User: The target is the KH-like domain of the GTPase Der from Lactobacillus delbrueckii subsp. bulgaricus: QRIQSSVLNDLLLEASRLVPAPMVKGKRLRVYYMTQVKTNPPTFVVFCNDPELMHFSYQRFLINQLRENFDFTGTPIKILPRKRK
The starting design is an 81-residue minibinder: SALDDMKYLIKLYDKGEQDPESLAEMAKIMVKMAVRELESKESKLKLIEEFRKMVREVGSEKAVKIVEPVLDELEKEVKAQ

Here is the predicted structure of the unmutated complex.
């Protein structure tokens, strides 16, 4: 399944309103946008200020949001944080 | 910068790892977000031109044909402000 980028970014906006991104060492994770780059397995690139700030718990949160909104039953979901340079 | 992000997506598209609809949608999102932070019409148009130059420099003919109409549309929207 391939999800349109406009739909993914609407989801990202809503998710960010529910759970503020974590702050580590005085710096808050900032997530700008996301897009799907593969379908098998479904793989999503997430553009952010610092991938090291995107801890396992936040990636799990995003995966849960994806699973709640789309049927990925029985399929691993991969999140690839990418630093905005 | 959003320029680097778009360059990355263009390269993914050219390698067959991004579909044309997603490239167009992401180009629109990236440019709109980038120009929103600018206050003047002149600076917004200048940034759109920077995107256009980068796209022509790094993109395949197919990628350019997908992204340039998006930039043309956004340029028209800024001029109409």
Where do they meet?

Model: The site spans target strands carrying Y33, T35 and F47, a helix carrying S5, S6 and N9, and the basic C-terminal residues R82, R84 and K85. The binder's first helix presents D5 and Y8, and its second presents S22, E25, M26, I29, M30 and M33. All structures and binding outcomes here are computed, with no experimental backing.

User: Evaluate the effect of the binder substitution M33V on affinity.

Model: No discernible effect is predicted, so the starting design stays. In the binder's second helix, methionine rests against target Y32 and Y33, while the shorter valine reaches only Y33. Binder L9 and D19 also lose packing, but a new salt bridge from binder E37 to target R30 may compensate.

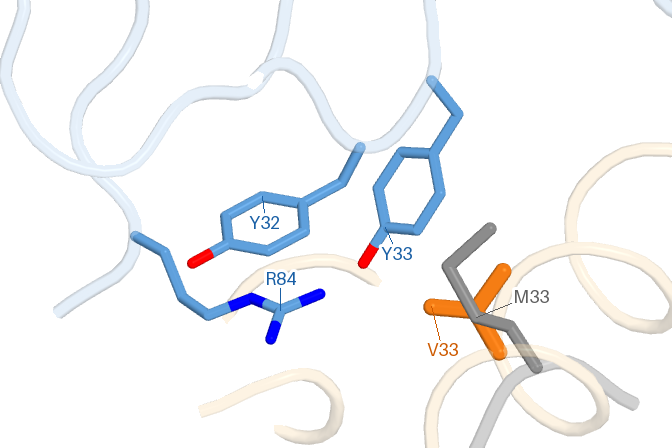
M33V beside target Y32, Y33 and R84, with the old side chain gray, the new one orange and target residues blue. Each close-up shows one of several predicted models, with close polar atoms joined by dashes; the text goes by what most predictions agree on, which may be fewer bonds.

User: What is the expected binding outcome of E17W with M26L?

Model: Probably greatly diminished binding, and neither is kept. Binder loop residue E17 only grazes target V37, whereas M26 nestles among target S5, Y33, M34 and T35. The variant has no reliable bound arrangement. Branched leucine may fit poorly, or tryptophan may be too bulky; the pair cannot separate these.

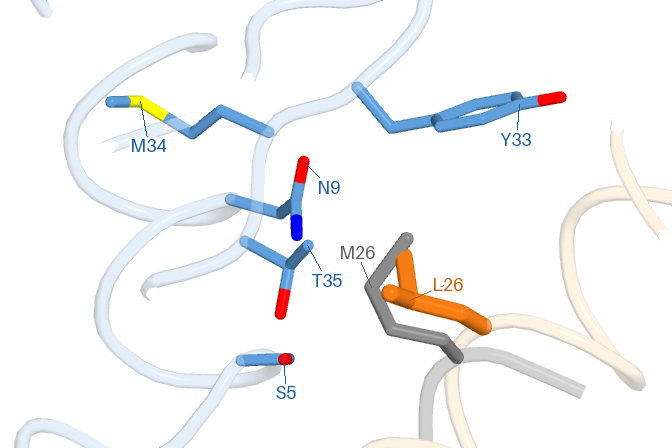
M26L among target S5, N9, Y33, M34 and T35.

User: Does M26Q represent an improvement?

Model: No, a predicted regression. Glutamine hydrogen-bonds to target T35 and the Q36 backbone but gives up methionine's packing against S5, Y33 and M34. The binder shifts, and its D5 loses hold of target Y33. New polar contacts apparently cannot replace that nonpolar fit, so M26 stays.

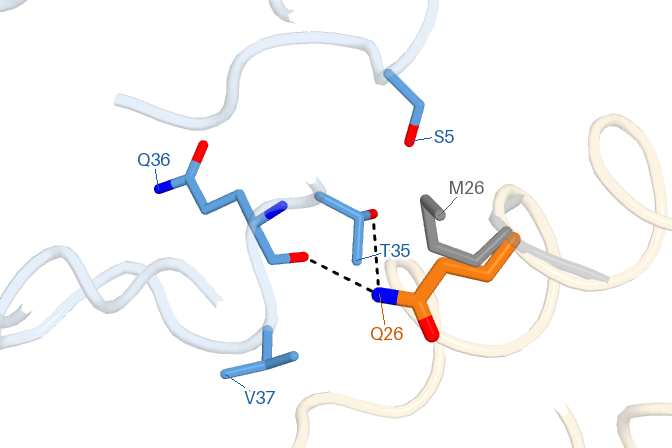
M26Q near target S5, T35, Q36 and V37, with the old binder overlaid on the new pose.

User: Evaluate the effect of S1W.

Model: Predicted affinity decreases sharply, so S1 stays. This terminal binder residue shares a backbone hydrogen bond with target K85, and with tryptophan no convincing complex emerges. A backbone contact does not explain that, though the large ring might crowd the target's tail.

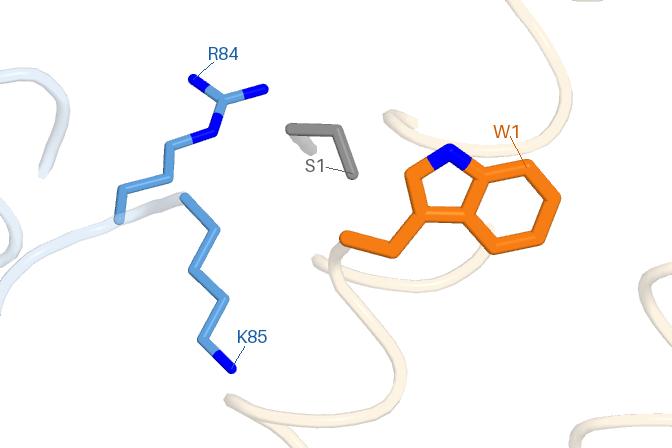
S1W beside target R84 and K85.

User: What outcome is expected from S1G with Y8F?

Model: Probably diminished binding, so both are dropped. Glycine keeps the backbone bond to target K85, and phenylalanine, like tyrosine, lies against target V45, F47 and R82. The contacts leave the decline unexplained; either added flexibility or the missing hydroxyl could matter.

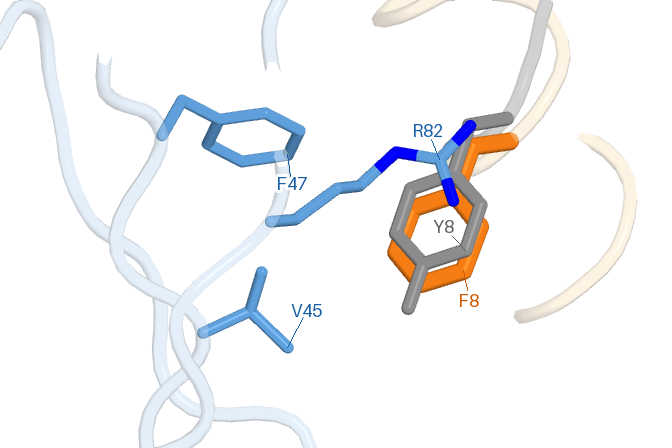
Y8F with target V45, F47 and R82.

User: Is Y8Q an improvement?

Model: No, a large predicted regression, and Y8 stays. Tyrosine in the binder's first helix covers target V45, F47 and R82, while the glutamine variant cannot be placed with confidence. That patch seems to need a broad ring, which a flexible polar amide cannot imitate.

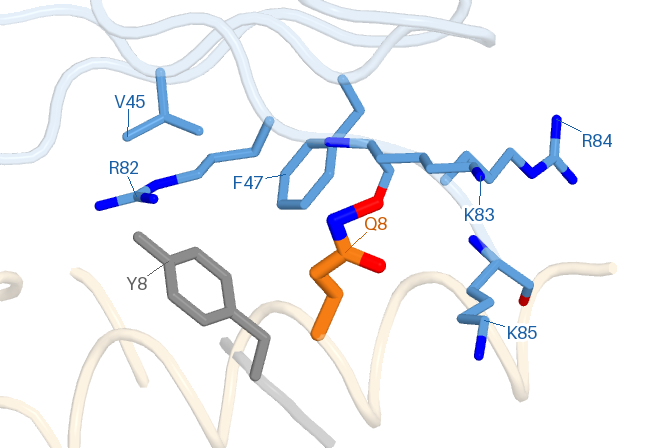
Y8Q with target V45, F47 and R82 through K85.

User: Evaluate D5K together with M33I.

Model: Modelled affinity falls steeply, and neither is kept. Binder D5 hydrogen-bonds to target Y33 and forms a salt bridge with R84, while binder M33 touches target Y32 and Y33. The variant lacks a dependable pose. Lysine facing arginine is a plausible cause, but isoleucine may contribute.

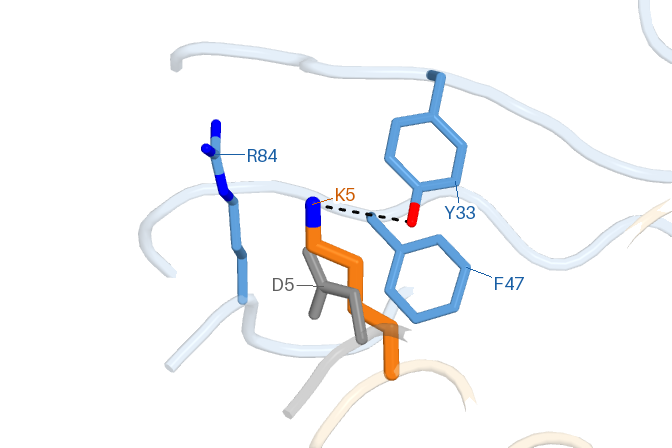
D5K beside target Y33, F47 and R84.

User: What is the expected outcome of E25Q?

Model: Probably improved binding, making this the best design so far. In the binder's second helix, glutamine keeps glutamate's hydrogen bonds to the backbone of target S5 and S6 and adds packing against S6, although binder L9 leaves target F47. A neutral amide may be easier to bury there than a charge.

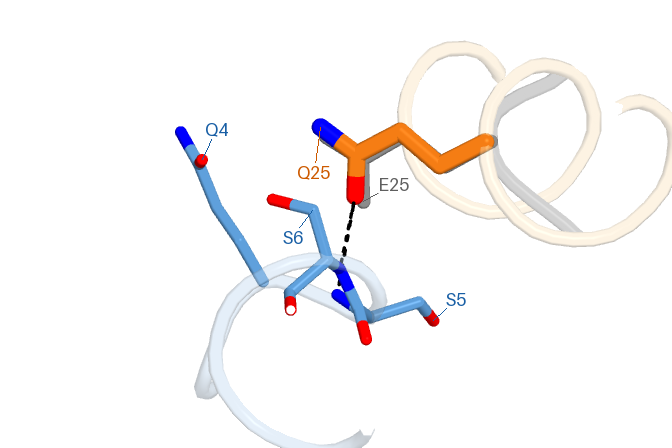
E25Q with target Q4, S5 and S6.

User: Does adding E17Y improve binding?

Model: Yes, a predicted improvement, carried forward with Q25. Glutamate in this binder loop only skims target R2, Q36 and V37, whereas tyrosine settles against target K38. Its ring probably offers a useful surface for the lysine's long hydrocarbon stem.

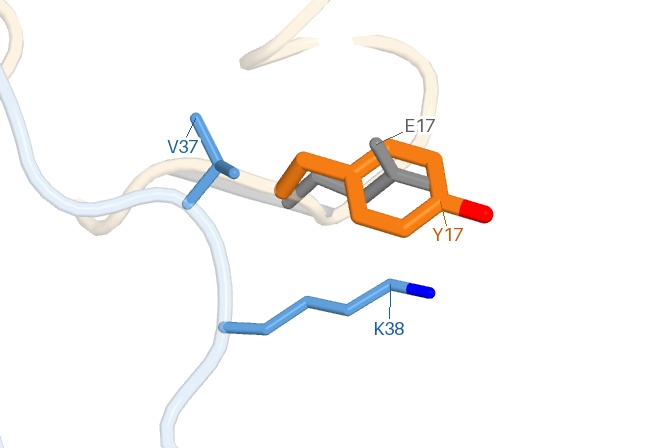
E17Y beside target V37 and K38.

User: Evaluate the effect of M30I.

Model: Computed affinity decreases, so M30 stays. From the binder's second helix, methionine spans target Y33 and F47, but isoleucine reaches only Y33. Binder L12 and Y17 also lose their packing on target V37 and K38. Despite gains elsewhere, a long, flexible side chain seems better suited to bridging the two rings.

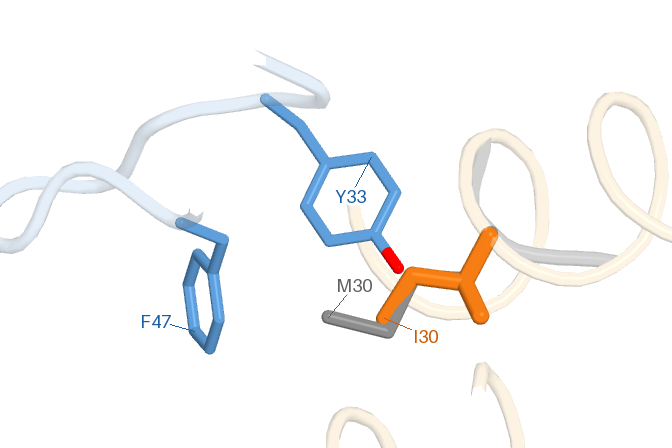
M30I with target Y33 and F47.

User: What is expected from Y17L with A34G?

Model: Probably much weaker binding, so the pair is dropped. Leucine loses tyrosine's packing on target K38 and merely brushes R2, Q36 and V37. Binder position 34 has no lasting target contact either way, but glycine could loosen the second helix. This design cannot apportion the blame.

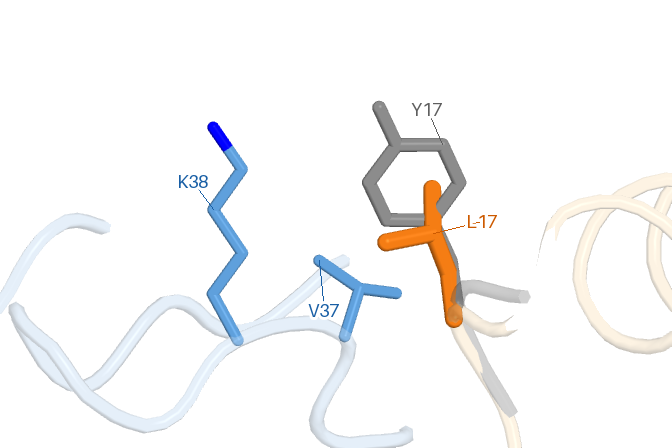
Y17L beside target V37 and K38.

User: Does M26Y represent an improvement?

Model: No, a severe predicted regression, and M26 stays. Methionine's fit against target S5, Y33, M34 and T35 gives way to an uncertain pose. A rigid ring is probably too large here. Together with the glutamine result, this suggests that both shape and nonpolar character matter.

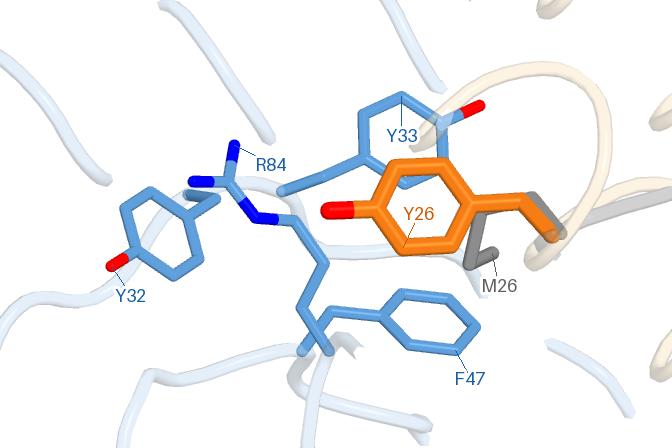
M26Y with target Y32, Y33, F47 and R84, the old binder overlaid on the new pose.

User: Evaluate the effect of Q25S.

Model: No discernible effect on predicted affinity, so Q25 stays. Glutamine hydrogen-bonds to target Q4 and the S5 and S6 backbone, while serine hardly reaches S5 and S6. Binder M26 gains contact with target F47. Since serine does about as well, the benefit of E25Q may owe more to removing the charge than to particular contacts.

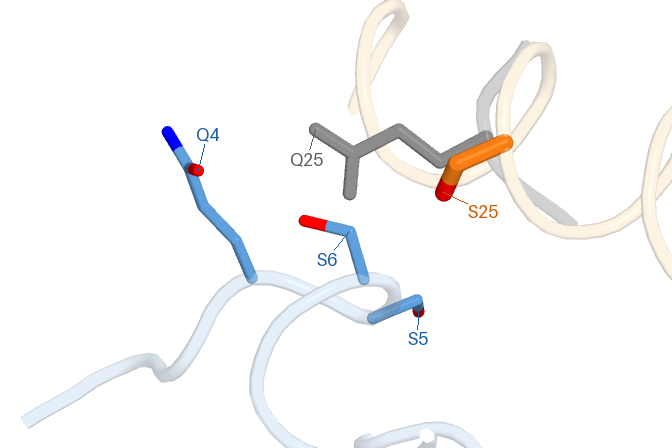
Q25S with target Q4, S5 and S6.

User: What is the expected outcome of Y17L with K62E?

Model: Probably slightly improved binding, and both join the best design so far. Leucine trades packing on target K38 for glancing contacts, and position 62, in the binder's fourth helix, has no steady contact before or after. The contacts do not explain the gain, though extra negative charge might suit this basic target. Leucine's tolerance here points toward A34G as the earlier problem.

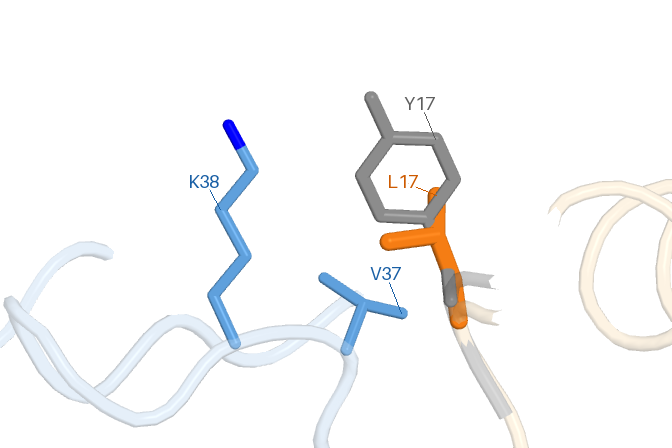
Y17L near target V37 and K38.

User: Is S22Y an improvement?

Model: No, predicted binding is far worse, so S22 stays. This small residue in the binder's second helix hydrogen-bonds to target S5, and with tyrosine no trustworthy complex forms. The chains probably approach too closely here to admit a ring.

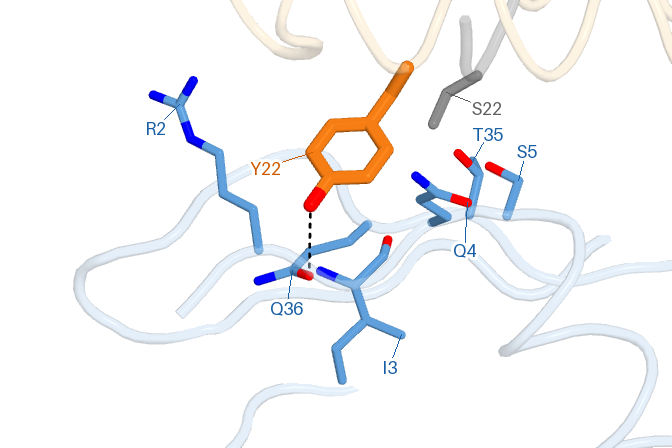
S22Y among target R2 through S5, T35 and Q36.

User: Evaluate the effect of A2G.

Model: Modelled affinity is essentially unchanged, and A2 stays. Both residues make only faint contact with target Y33 and R84. At the very start of the binder's first helix, the methyl group appears to contribute little.

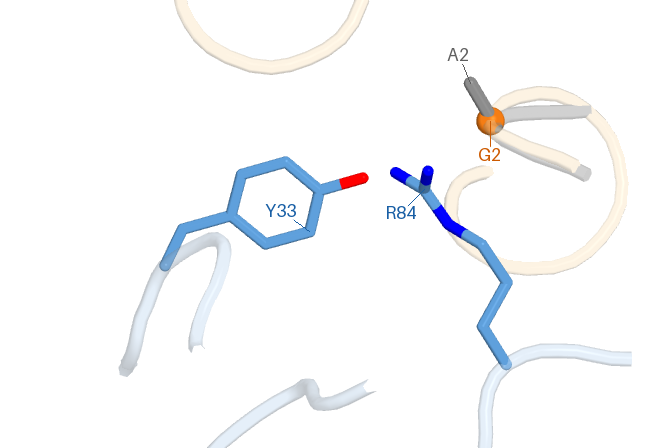
A2G beside target Y33 and R84.

User: What is expected from M33V on the best design so far?

Model: Probably unchanged binding, so M33 stays. Valine again keeps target Y33 and loses Y32. Binder L17 picks up target V37, while binder D4 and E21 lose contacts with target K85 and Q4, respectively. Two similar results suggest that reaching target Y32 is optional.

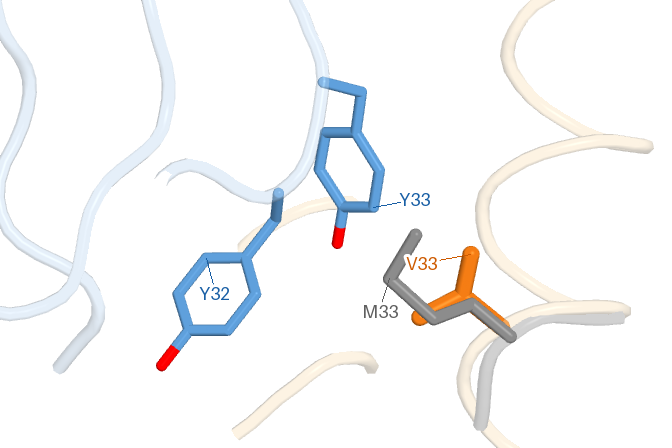
M33V with target Y32 and Y33.

User: Does D4R with Y8D improve binding?

Model: No, a large predicted regression, and neither is kept. Binder D4 forms a salt bridge with target R82 and touches K85, while binder Y8 lies against target F47 and R82. With both changed, the pose is unresolved. Charge repulsion and loss of the ring could each undermine the first helix's contacts.

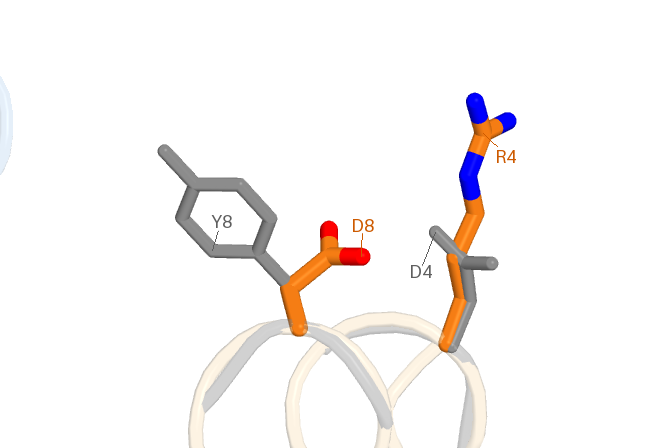
Y8D and D4R, with the old binder overlaid on the new pose.

User: Evaluate the effect of S22N.

Model: No discernible effect is predicted, so S22 stays. Asparagine keeps the hydrogen bond to target S5 and also bonds to its backbone. Binder L17 gains target V37, but binder D5 loses its salt bridge to target R82, and binder E21 its bond to target Q4. A compact polar residue seems sufficient.

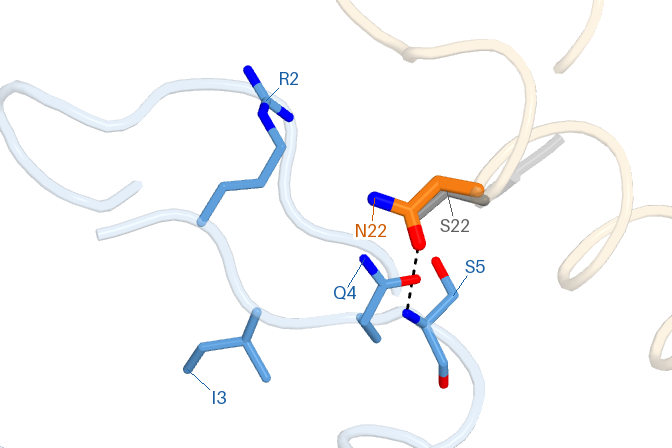
S22N beside target R2, I3, Q4 and S5.

User: Which design is best overall, and what does this target want from a binder?

Model: The best carries E17L, E25Q and K62E relative to the start: SALDDMKYLIKLYDKGLQDPESLAQMAKIMVKMAVRELESKESKLKLIEEFRKMVREVGSEEAVKIVEPVLDELEKEVKAQ
Its predicted binding is far better than the starting design's, and its interface is modelled with confidence.

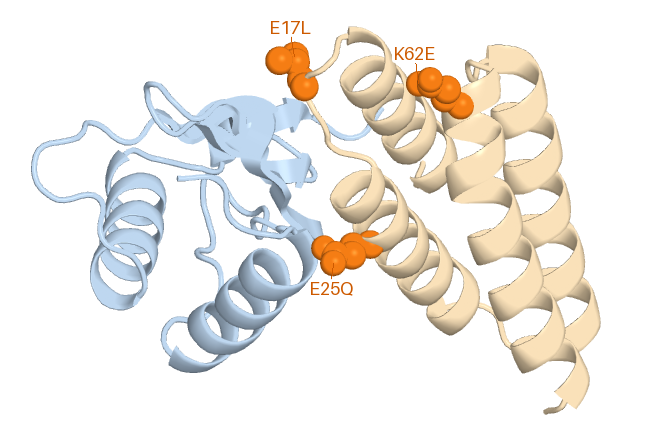
The final complex, with the target pale blue, the binder pale orange and the E17L, E25Q and K62E side chains as orange spheres.

The predictions favor a nonpolar core over target Y33 and F47, with flexible methionines at binder positions 26 and 30, supported by I29, and an aromatic ring at 8, where tyrosine fares best. Binder position 33 accepts methionine or valine. The aspartates at binder positions 4 and 5 complement target R82 and R84, although neither is changed alone.

Facing target S5 and S6, they favor a compact hydrogen-bonding residue at binder position 22 and a neutral polar one at 25. At binder loop position 17, tyrosine improves on glutamate, and leucine serves alongside E62.

They disfavor large rings at binder positions 1, 22 and 26, glutamine at 8 or 26, and isoleucine at 30. Less certainly, because the evidence comes from paired substitutions, they argue against positive charges at binder positions 4 and 5 and glycine within the second helix.